Scientist: The target is a RidA family protein from Actinomycetota: MNEIVVPAGIAPPAANYALGVVTTEATRWLHTAGVVATRPDGSVPPSIEEQARTVWNNVGAILEAAAMPIASVVNVTTYVVAGVHLAPVMAARDRFMDGHLAASTLVVVPALARPDWLVEISLVAAR

The starting antibody Fv, with heavy and light chains each numbered sequentially, is: VH: QVQLVQSGAEVKKPGASVKVSCKASGYTFTGFFMHWVRQAPGQGLEWMGRIRPLLGYTKYAPRLQDRVTMTRDTSTSTVYMELSSLRSEDTAVYYCARLEEDDEYAMDYWGQGTTVTVSS VL: DVVMTQSPLSLPVTLGQPASISCKSSQSLLYYEEMELLNWFQQRPGQSPRRLIYEASKRDSGVPDRFSGSGSGTDFTLKISRVEAEDVGVYYCMQDLKTPLTFGQGTRLEIK

Predicted starting complex, target first:
């Protein structure tokens, strides 16, 4: 059971995420690796727009393989390289989540492990 | 090249159901939403809903949600739209569409349309 | 639902002259302070729709540069700098900020 926390006395979320998620009596947990925008042929799209979509497609494939629905996602961590527009990254997450709210952290970093990687995402799901 | 090919025209009686198919080719089927849009004769465009083929998740227009079902078959790269309890006002051309762009082309792609006629 | 209102609904134009179509939304289409989620579609007689403009001002691939989009927030405009015979059809604005996605009523462009 996953429940969104709505605390009194602090600012509400400025975007489509939950400030916290309480998980009780979960019997399955999924922890992904850091997922990047590699296509099945190994290529990486050049734009942040397509990288963000590709990362979420790859995350979706992991969720499907683990039999974990989007509603079970409790935490998302997003790493974005400096200098990239954030709106496409946030749009890709929001479109993938389709109204589902998870705890979320987005951090701007100087670089990822390869120079053509612009975004990397890991997540946790519990059901 | 991207193509969306829809099933042929249908004539139905009130109260029946119709299932329209849309076969996609030329792109990674699971990577993009597929939308359904309909157009009654002489009228504007009405969004019916969308499906995410990778997971099969759907979002429907509220005024249709009790009558529309969208599904997909990833092995044939095909999306289906089924509309039940047909009424004469459901007479329309039904389009499938991919509206998200990719890096190579900022383009939408539409099926050729499927005419559904509901008459007594 | 976000209501999209187009004007005019009928637009007769002389060949070679400019045309302008207005679209207003019932709420702001600005997404994360950066993206205006407003699209323009063209539907020629007997054809499927075709997108011309996305994100209010970006032209799709292969769309002639005589088409331009502008606007922000709730007020958007599609302009054709010089109307050609193949521009006859119906033009729709559409928002993709919120579901259900909603279209304007359409503007029928005709040559005088």
């Amino acid at each position: 059971m996953n429940e969104i926390v709505v605390p009194a006395g602090i600012a509400p979320p400025a975007a489509n995420y939950a400030l916290g998620v309480v998980t009780t009596e979960a019997t399955r947990w999924l922890h992904t690796a850091g997922v990047v925008a590699t296509r099945p042929d190994g290529s990486v799209p050049p734009s942040i727009e397509e990288q963000a979509r590709t990362v979420w497609n790859n995350v979706g494939a992991i969720l499907e393989a683990a039999a974990m629905p989007i509603a079970s996602v409790v935490n998302v961590t997003t790493y974005v390289v400096a200098g990239v527009h954030l709106a496409p990254v946030m749009a890709a997450r929001d479109r993938f989540m389709d109204g589902h709210l998870a705890a979320s952290t987005l951090v701007v970093v100087p670089a990822l492990a390869r120079p053509d990687w612009l975004v990397e995402i890991s997540l946790v799901a519990a059901r | 090249q991207v193509q969306l090919v829809q099933s042929g025209a249908e004539v139905k009686k009130p109260g029946a159901s119709v299932k329209v198919s849309c076969k996609a080719s030329g792109y990674t089927f699971t990577g993009f939403f597929m939308h359904w849009v309909r157009q009654a004769p002489g009228q504007g465009l009405e969004w019916m809903g969308r499906i995410r083929p990778l997971l099969g998740y759907t979002k429907y227009a509220p005024r249709l949600q009790d009558r529309v079902t969208m599904t997909r078959d990833t092995s044939t790269s095909t999306v289906y739209m089924e509309l039940s309890s047909l009424r004469s006002e459901d007479t329309a051309v039904y389009y499938c569409a991919r509206l998200e762009e990719d890096d190579e082309y900022a383009m939408d792609y539409w099926g050729q349309g499927t005419t559904v006629t509901v008459s007594s | 639902d976000v209501v999209m209102t187009q004007s005019p609904l009928s637009l007769p134009v002389t060949l070679g002259q400019p045309a302008s179509i207005s679209c207003k939304s019932s709420q702001s289409l600005l997404y994360y302070e950066e993206m205006e989620l407003l699209n323009w579609f063209q539907q020629r007689p007997g054809q499927s729709p075709r997108r011309l403009i996305y994100e209010a001002s970006k032209r799709d691939s292969g769309v002639p540069d005589r088409f331009s989009g502008s606007g922000s927030g709730t007020d958007f405009t599609l302009k054709i700098s010089r109307v050609e015979a193949e521009d006859v059809g119906v033009y729709y604005c559409m928002q993709d900020l919120k579901t259900p996605l909603t279209f304007g009523q359409g503007t029928r462009l005709e040559i005088k």

Colleague: All structures and outcomes here are computed predictions, and none is confirmed by experiment.

Scientist: What happens with heavy D103->Y and light E34->S?

Colleague: Heavy D103 lies against target P46 and hydrogen-bonds to S47 and E50, despite sharing E50's charge. Light E34 hydrogen-bonds to target H85 and touches A87. The variant ranks worse. Its placement is uncertain, and lost hydrogen bonds at either site could be responsible.

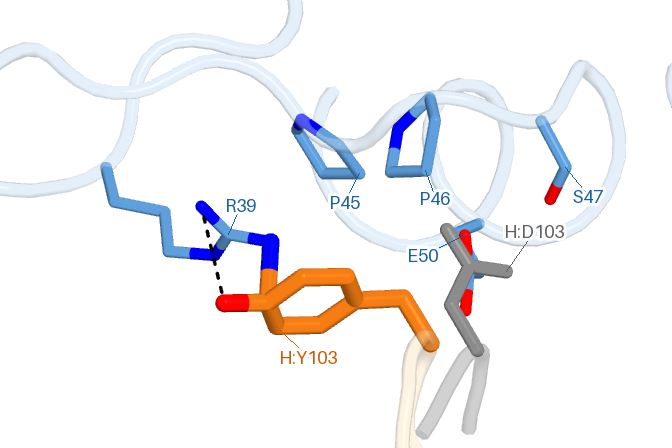
Heavy D103->Y near target P46, S47 and E50, with the old side chain gray, the new one orange and target residues blue. Throughout, dashed lines are the polar contacts of just the one model drawn; only those that persist from model to model count as bonds in the text.

Scientist: And light Y32->V alone?

Colleague: That tyrosine rests on target A15 and M90 and hydrogen-bonds to D94. The modelled interaction gets much weaker, and no reliable pose emerges. Valine is shorter and lacks a hydroxyl, so it probably replaces neither the packing nor the bond.

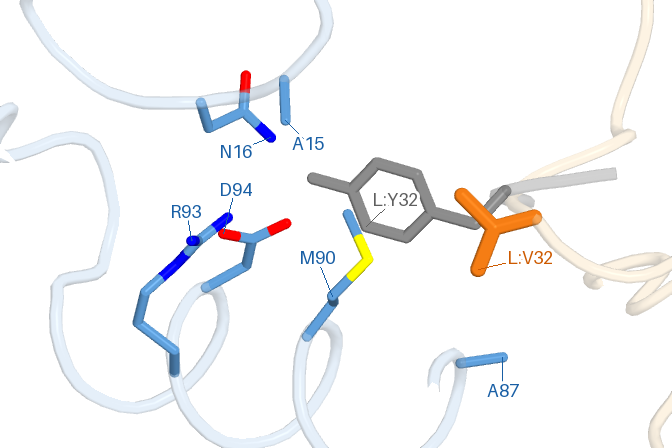
Light Y32->V beside target A15, M90 and D94.

Scientist: How about heavy R50->Y with heavy L55->Y?

Colleague: Heavy R50 forms a salt bridge with target D98, while heavy L55 nestles among target G60, E64, I70 and F96. This is a far poorer predicted binder, with no dependable placement. Removing the charge pair or crowding the leucine's site could each explain it.

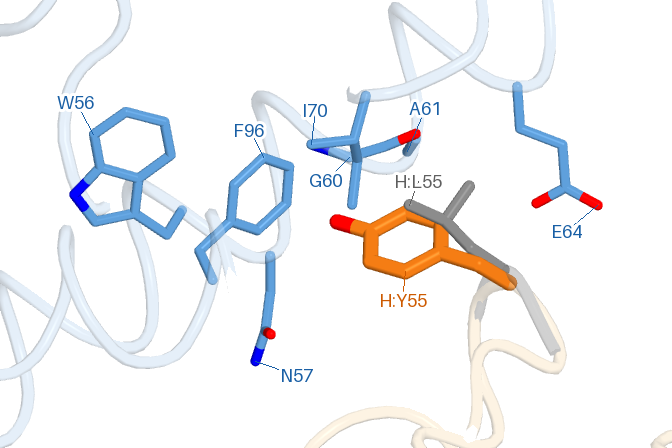
Heavy L55->Y among target G60, E64, I70 and F96.

Scientist: What does heavy R52->Q do?

Colleague: The arginine hydrogen-bonds to the backbone of target R95 and F96 and leans on F96. Predicted affinity is essentially unchanged, so the baseline stays. Glutamine makes no lasting contact, which suggests that arginine's contacts bring little net benefit.

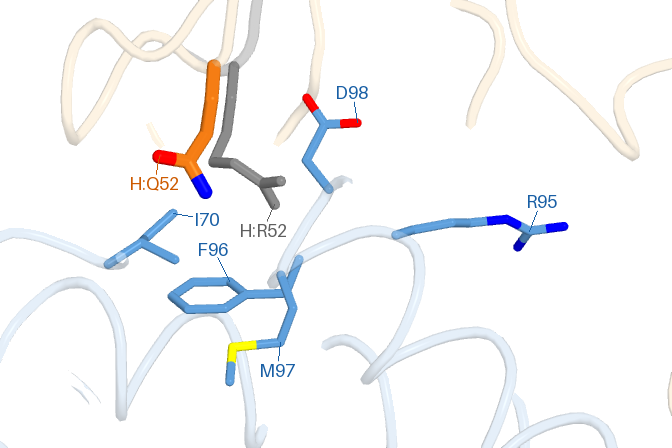
Heavy R52->Q near target R95, F96 and D98.

Scientist: Suppose heavy L54->I, Y57->E and D102->S come with light Y32->G?

Colleague: Heavy L54 covers target N57, G60 and A61. Heavy Y57 touches target P69 and I70, bonding to the I70 backbone. Heavy D102 sits near the like-charged target E50, and light Y32 is the ring against target M90. The combination ranks far worse and cannot be placed reliably. Losing light Y32 is a plausible cause, given the valine result, but the other substitutions cannot be judged separately.

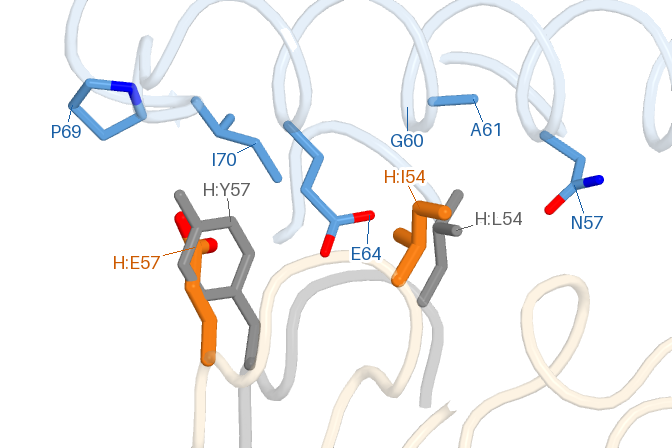
Heavy L54->I and Y57->E by target N57, G60, A61, P69 and I70.

Scientist: What about heavy Y57->L with light Y32->V?

Colleague: These replace the tyrosines facing target I70 and M90, respectively. Predicted affinity decreases sharply. There is no trustworthy pose, and since the light substitution is so costly alone, this says little about leucine at heavy 57.

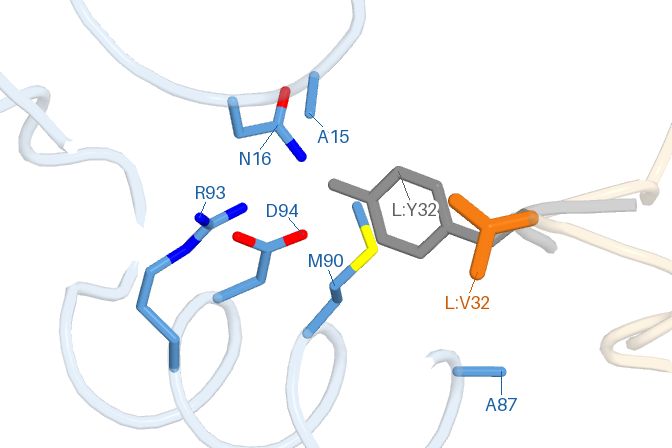
Light Y32->V with target A15, M90 and D94 nearby.

Scientist: And heavy R50->K, R52->D and Y57->F, together with light Y32->V?

Colleague: The arginines engage target D98 and the R95 and F96 backbone, and the tyrosines again meet target I70 and M90. The variant is predicted to bind much more weakly, with its position unresolved. Aspartate might repel target D98, though the light substitution could suffice to explain the drop.

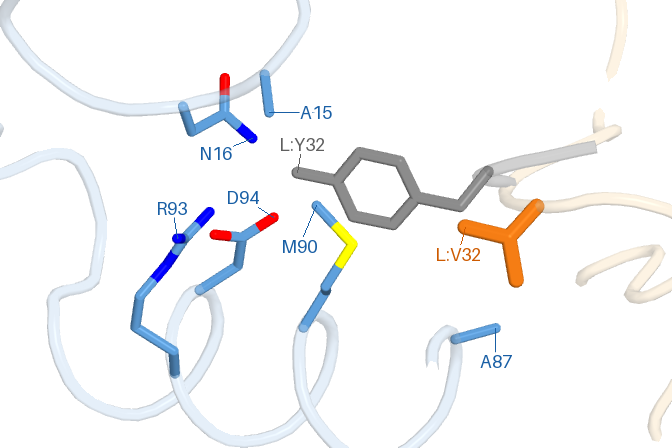
Light Y32->V near target A15, M90 and D94, with the variant laid onto the earlier design's pose.

Scientist: How does heavy R52->Y fare with heavy L55->P?

Colleague: Both original residues touch target F96, and the leucine also meets the helix carrying G60 and E64. The pair gives a poorer predicted binder, with no clear new contacts to read. Proline may distort the CDR-H2 loop, or tyrosine may fit badly.

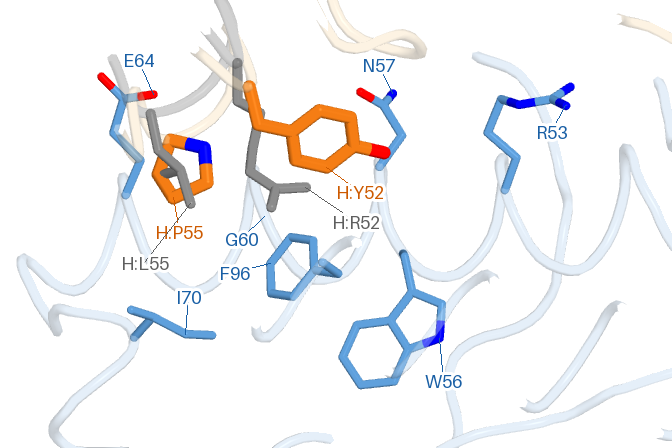
Heavy L55->P and R52->Y around target G60, E64, I70 and F96.

Scientist: What about heavy R52->K?

Colleague: This again replaces the arginine bonded to the target's R95 and F96 backbone. The modelled interaction gets stronger, and this becomes the baseline. Lysine hydrogen-bonds to target N57, heavy K59 gains packing against target D98, and light Y31 reaches target A87, although heavy Y57 loses its bond to target I70. Since glutamine brings no gain, a positive charge on a slimmer side chain than arginine may be what suits this site.

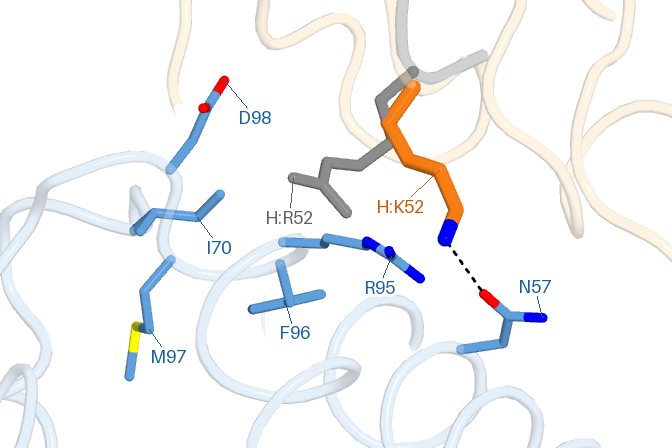
Heavy R52->K among target N57, R95, F96 and D98.

Scientist: From that baseline, what does light M35->H do?

Colleague: The methionine lies over target A87 and P88. Predicted affinity decreases greatly, and the pose becomes uncertain. A rigid, polar ring probably suits this small nonpolar patch less well than a flexible hydrophobic chain.

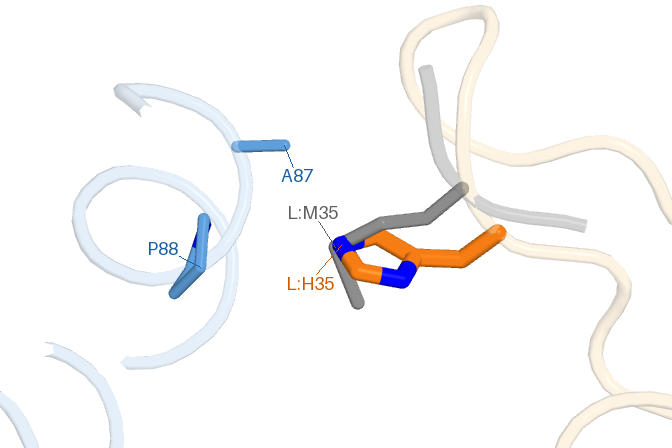
Light M35->H beside target A87 and P88.

Scientist: And heavy L54->V with heavy Y57->E?

Colleague: Heavy L54 covers target N57, G60 and A61. In this baseline, heavy Y57 touches target I70 and F96 and bonds to the F96 backbone. The variant is predicted to bind far more tightly, and both substitutions carry forward.

Valine keeps the leucine's contacts, while glutamate touches target I70 and hydrogen-bonds to its backbone. Heavy K52 leaves target N57 to lie against I70 and F96 and form a salt bridge with D98. Heavy G31 and F32 lose their contacts with target N57 and R53. The smaller side chains may let the lysine settle better, but neither can take sole credit. Heavy Y57->E also appears in the much poorer variant containing light Y32->G, so a poor combination need not condemn each member.

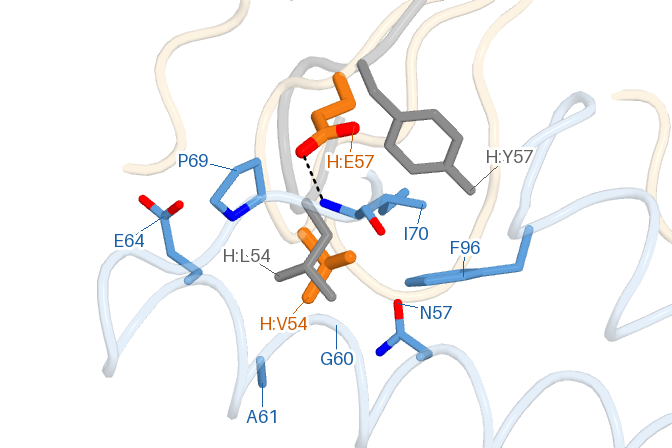
Heavy L54->V and Y57->E near target N57, G60, A61, I70 and F96.

Scientist: What follows from heavy V54->T and heavy L55->Y?

Colleague: The valine sits on target N57, G60 and A61, and the leucine now meets target L63, E64, I70 and F96. This trial ranks far worse. The binder shifts: threonine has no stable contact, and tyrosine lies on target M68 and P69, bonding to the M68 backbone. Despite new contacts elsewhere, heavy K52 loses target F96 and D98, and heavy E57 loses its backbone bond. Both trials containing heavy L55->Y fare badly, suggesting the ring is too bulky, though neither isolates it.

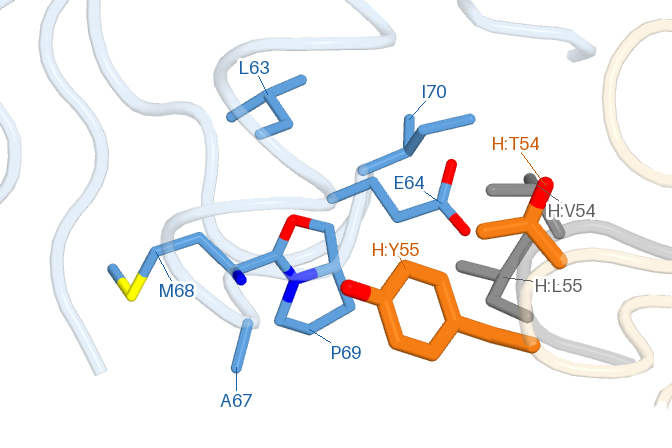
Heavy L55->Y and V54->T by target E64, M68, P69 and I70, with the old binder laid onto the new pose.

Scientist: How about heavy T58->A, E101->Y and M107->S, plus light L101->Y?

Colleague: Only heavy E101 has a steady contact, a hydrogen bond from its backbone to target R53. Predicted affinity increases, and all four join the baseline. Heavy Y101 keeps that bond, light Y101 just grazes target R95, and heavy A58 and S107 make no consistent contact. Heavy E57 adds packing against target P69. These small changes do not clearly explain the gain.

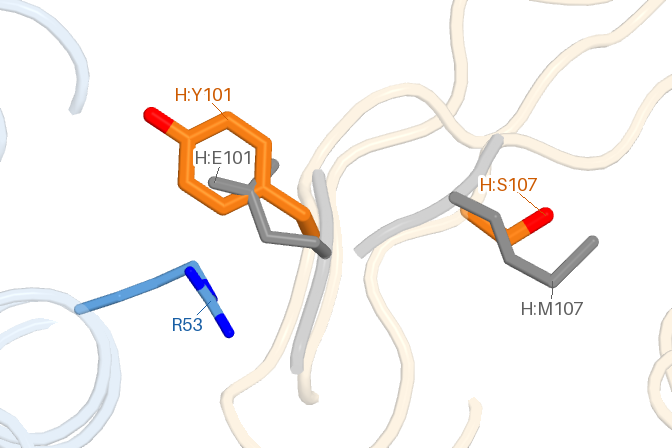
Heavy E101->Y and M107->S shown with target R53.

Scientist: And light M35->L?

Colleague: The methionine still covers target A87 and P88. The variant ranks about level, so methionine stays. Leucine touches only target A87, and light Y31 loses its contact there. Taken with the histidine result, this suggests that a nonpolar, aliphatic character matters more than exact shape.

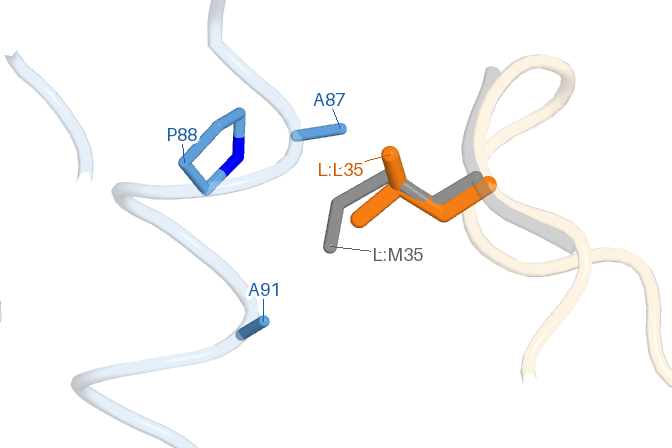
Light M35->L next to target A87, P88 and A91.

Scientist: Which design ranks best overall?

Colleague: The one carrying heavy R52->K, L54->V, Y57->E, T58->A, E101->Y and M107->S, with light L101->Y. It is a far better predicted binder than the start, with a confidently modelled interface: VH: QVQLVQSGAEVKKPGASVKVSCKASGYTFTGFFMHWVRQAPGQGLEWMGRIKPVLGEAKYAPRLQDRVTMTRDTSTSTVYMELSSLRSEDTAVYYCARLEYDDEYASDYWGQGTTVTVSS VL: DVVMTQSPLSLPVTLGQPASISCKSSQSLLYYEEMELLNWFQQRPGQSPRRLIYEASKRDSGVPDRFSGSGSGTDFTLKISRVEAEDVGVYYCMQDLKTPYTFGQGTRLEIK

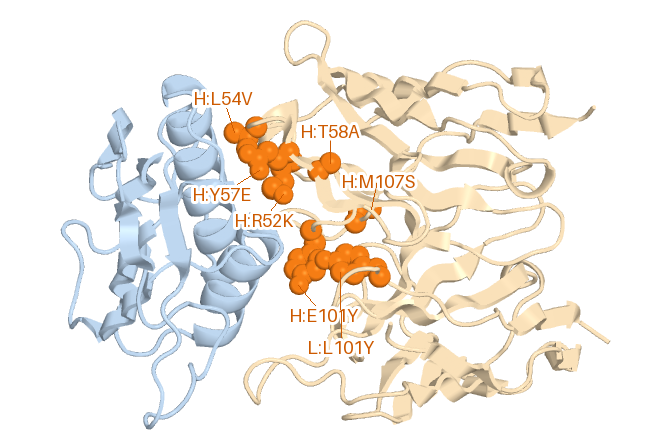
The whole final complex, with the target pale blue, the binder pale orange and side chains that differ from the start as orange spheres.

Scientist: So what does this target want from a binder?

Colleague: In CDR-H2, the predictions favor positive charges facing target D98, supplied by arginine at heavy 50 and lysine at heavy 52. They favor aliphatic residues at heavy 54 and 55 against the target surface around G60, I70 and F96, with heavy V54 accompanied by heavy E57 bonding to the I70 backbone.

In CDR-L1, they favor tyrosine at light 32 against target M90, and methionine or leucine at light 35 against target A87. The best model also retains hydrogen bonds from light Y31 to target D94, light E34 to target H85, and heavy D103 to target S47 and E50, though no trial isolates these.

They argue most directly against a small residue at light 32 or histidine at light 35. From combined substitutions only, they also discourage tyrosine or proline at heavy 55.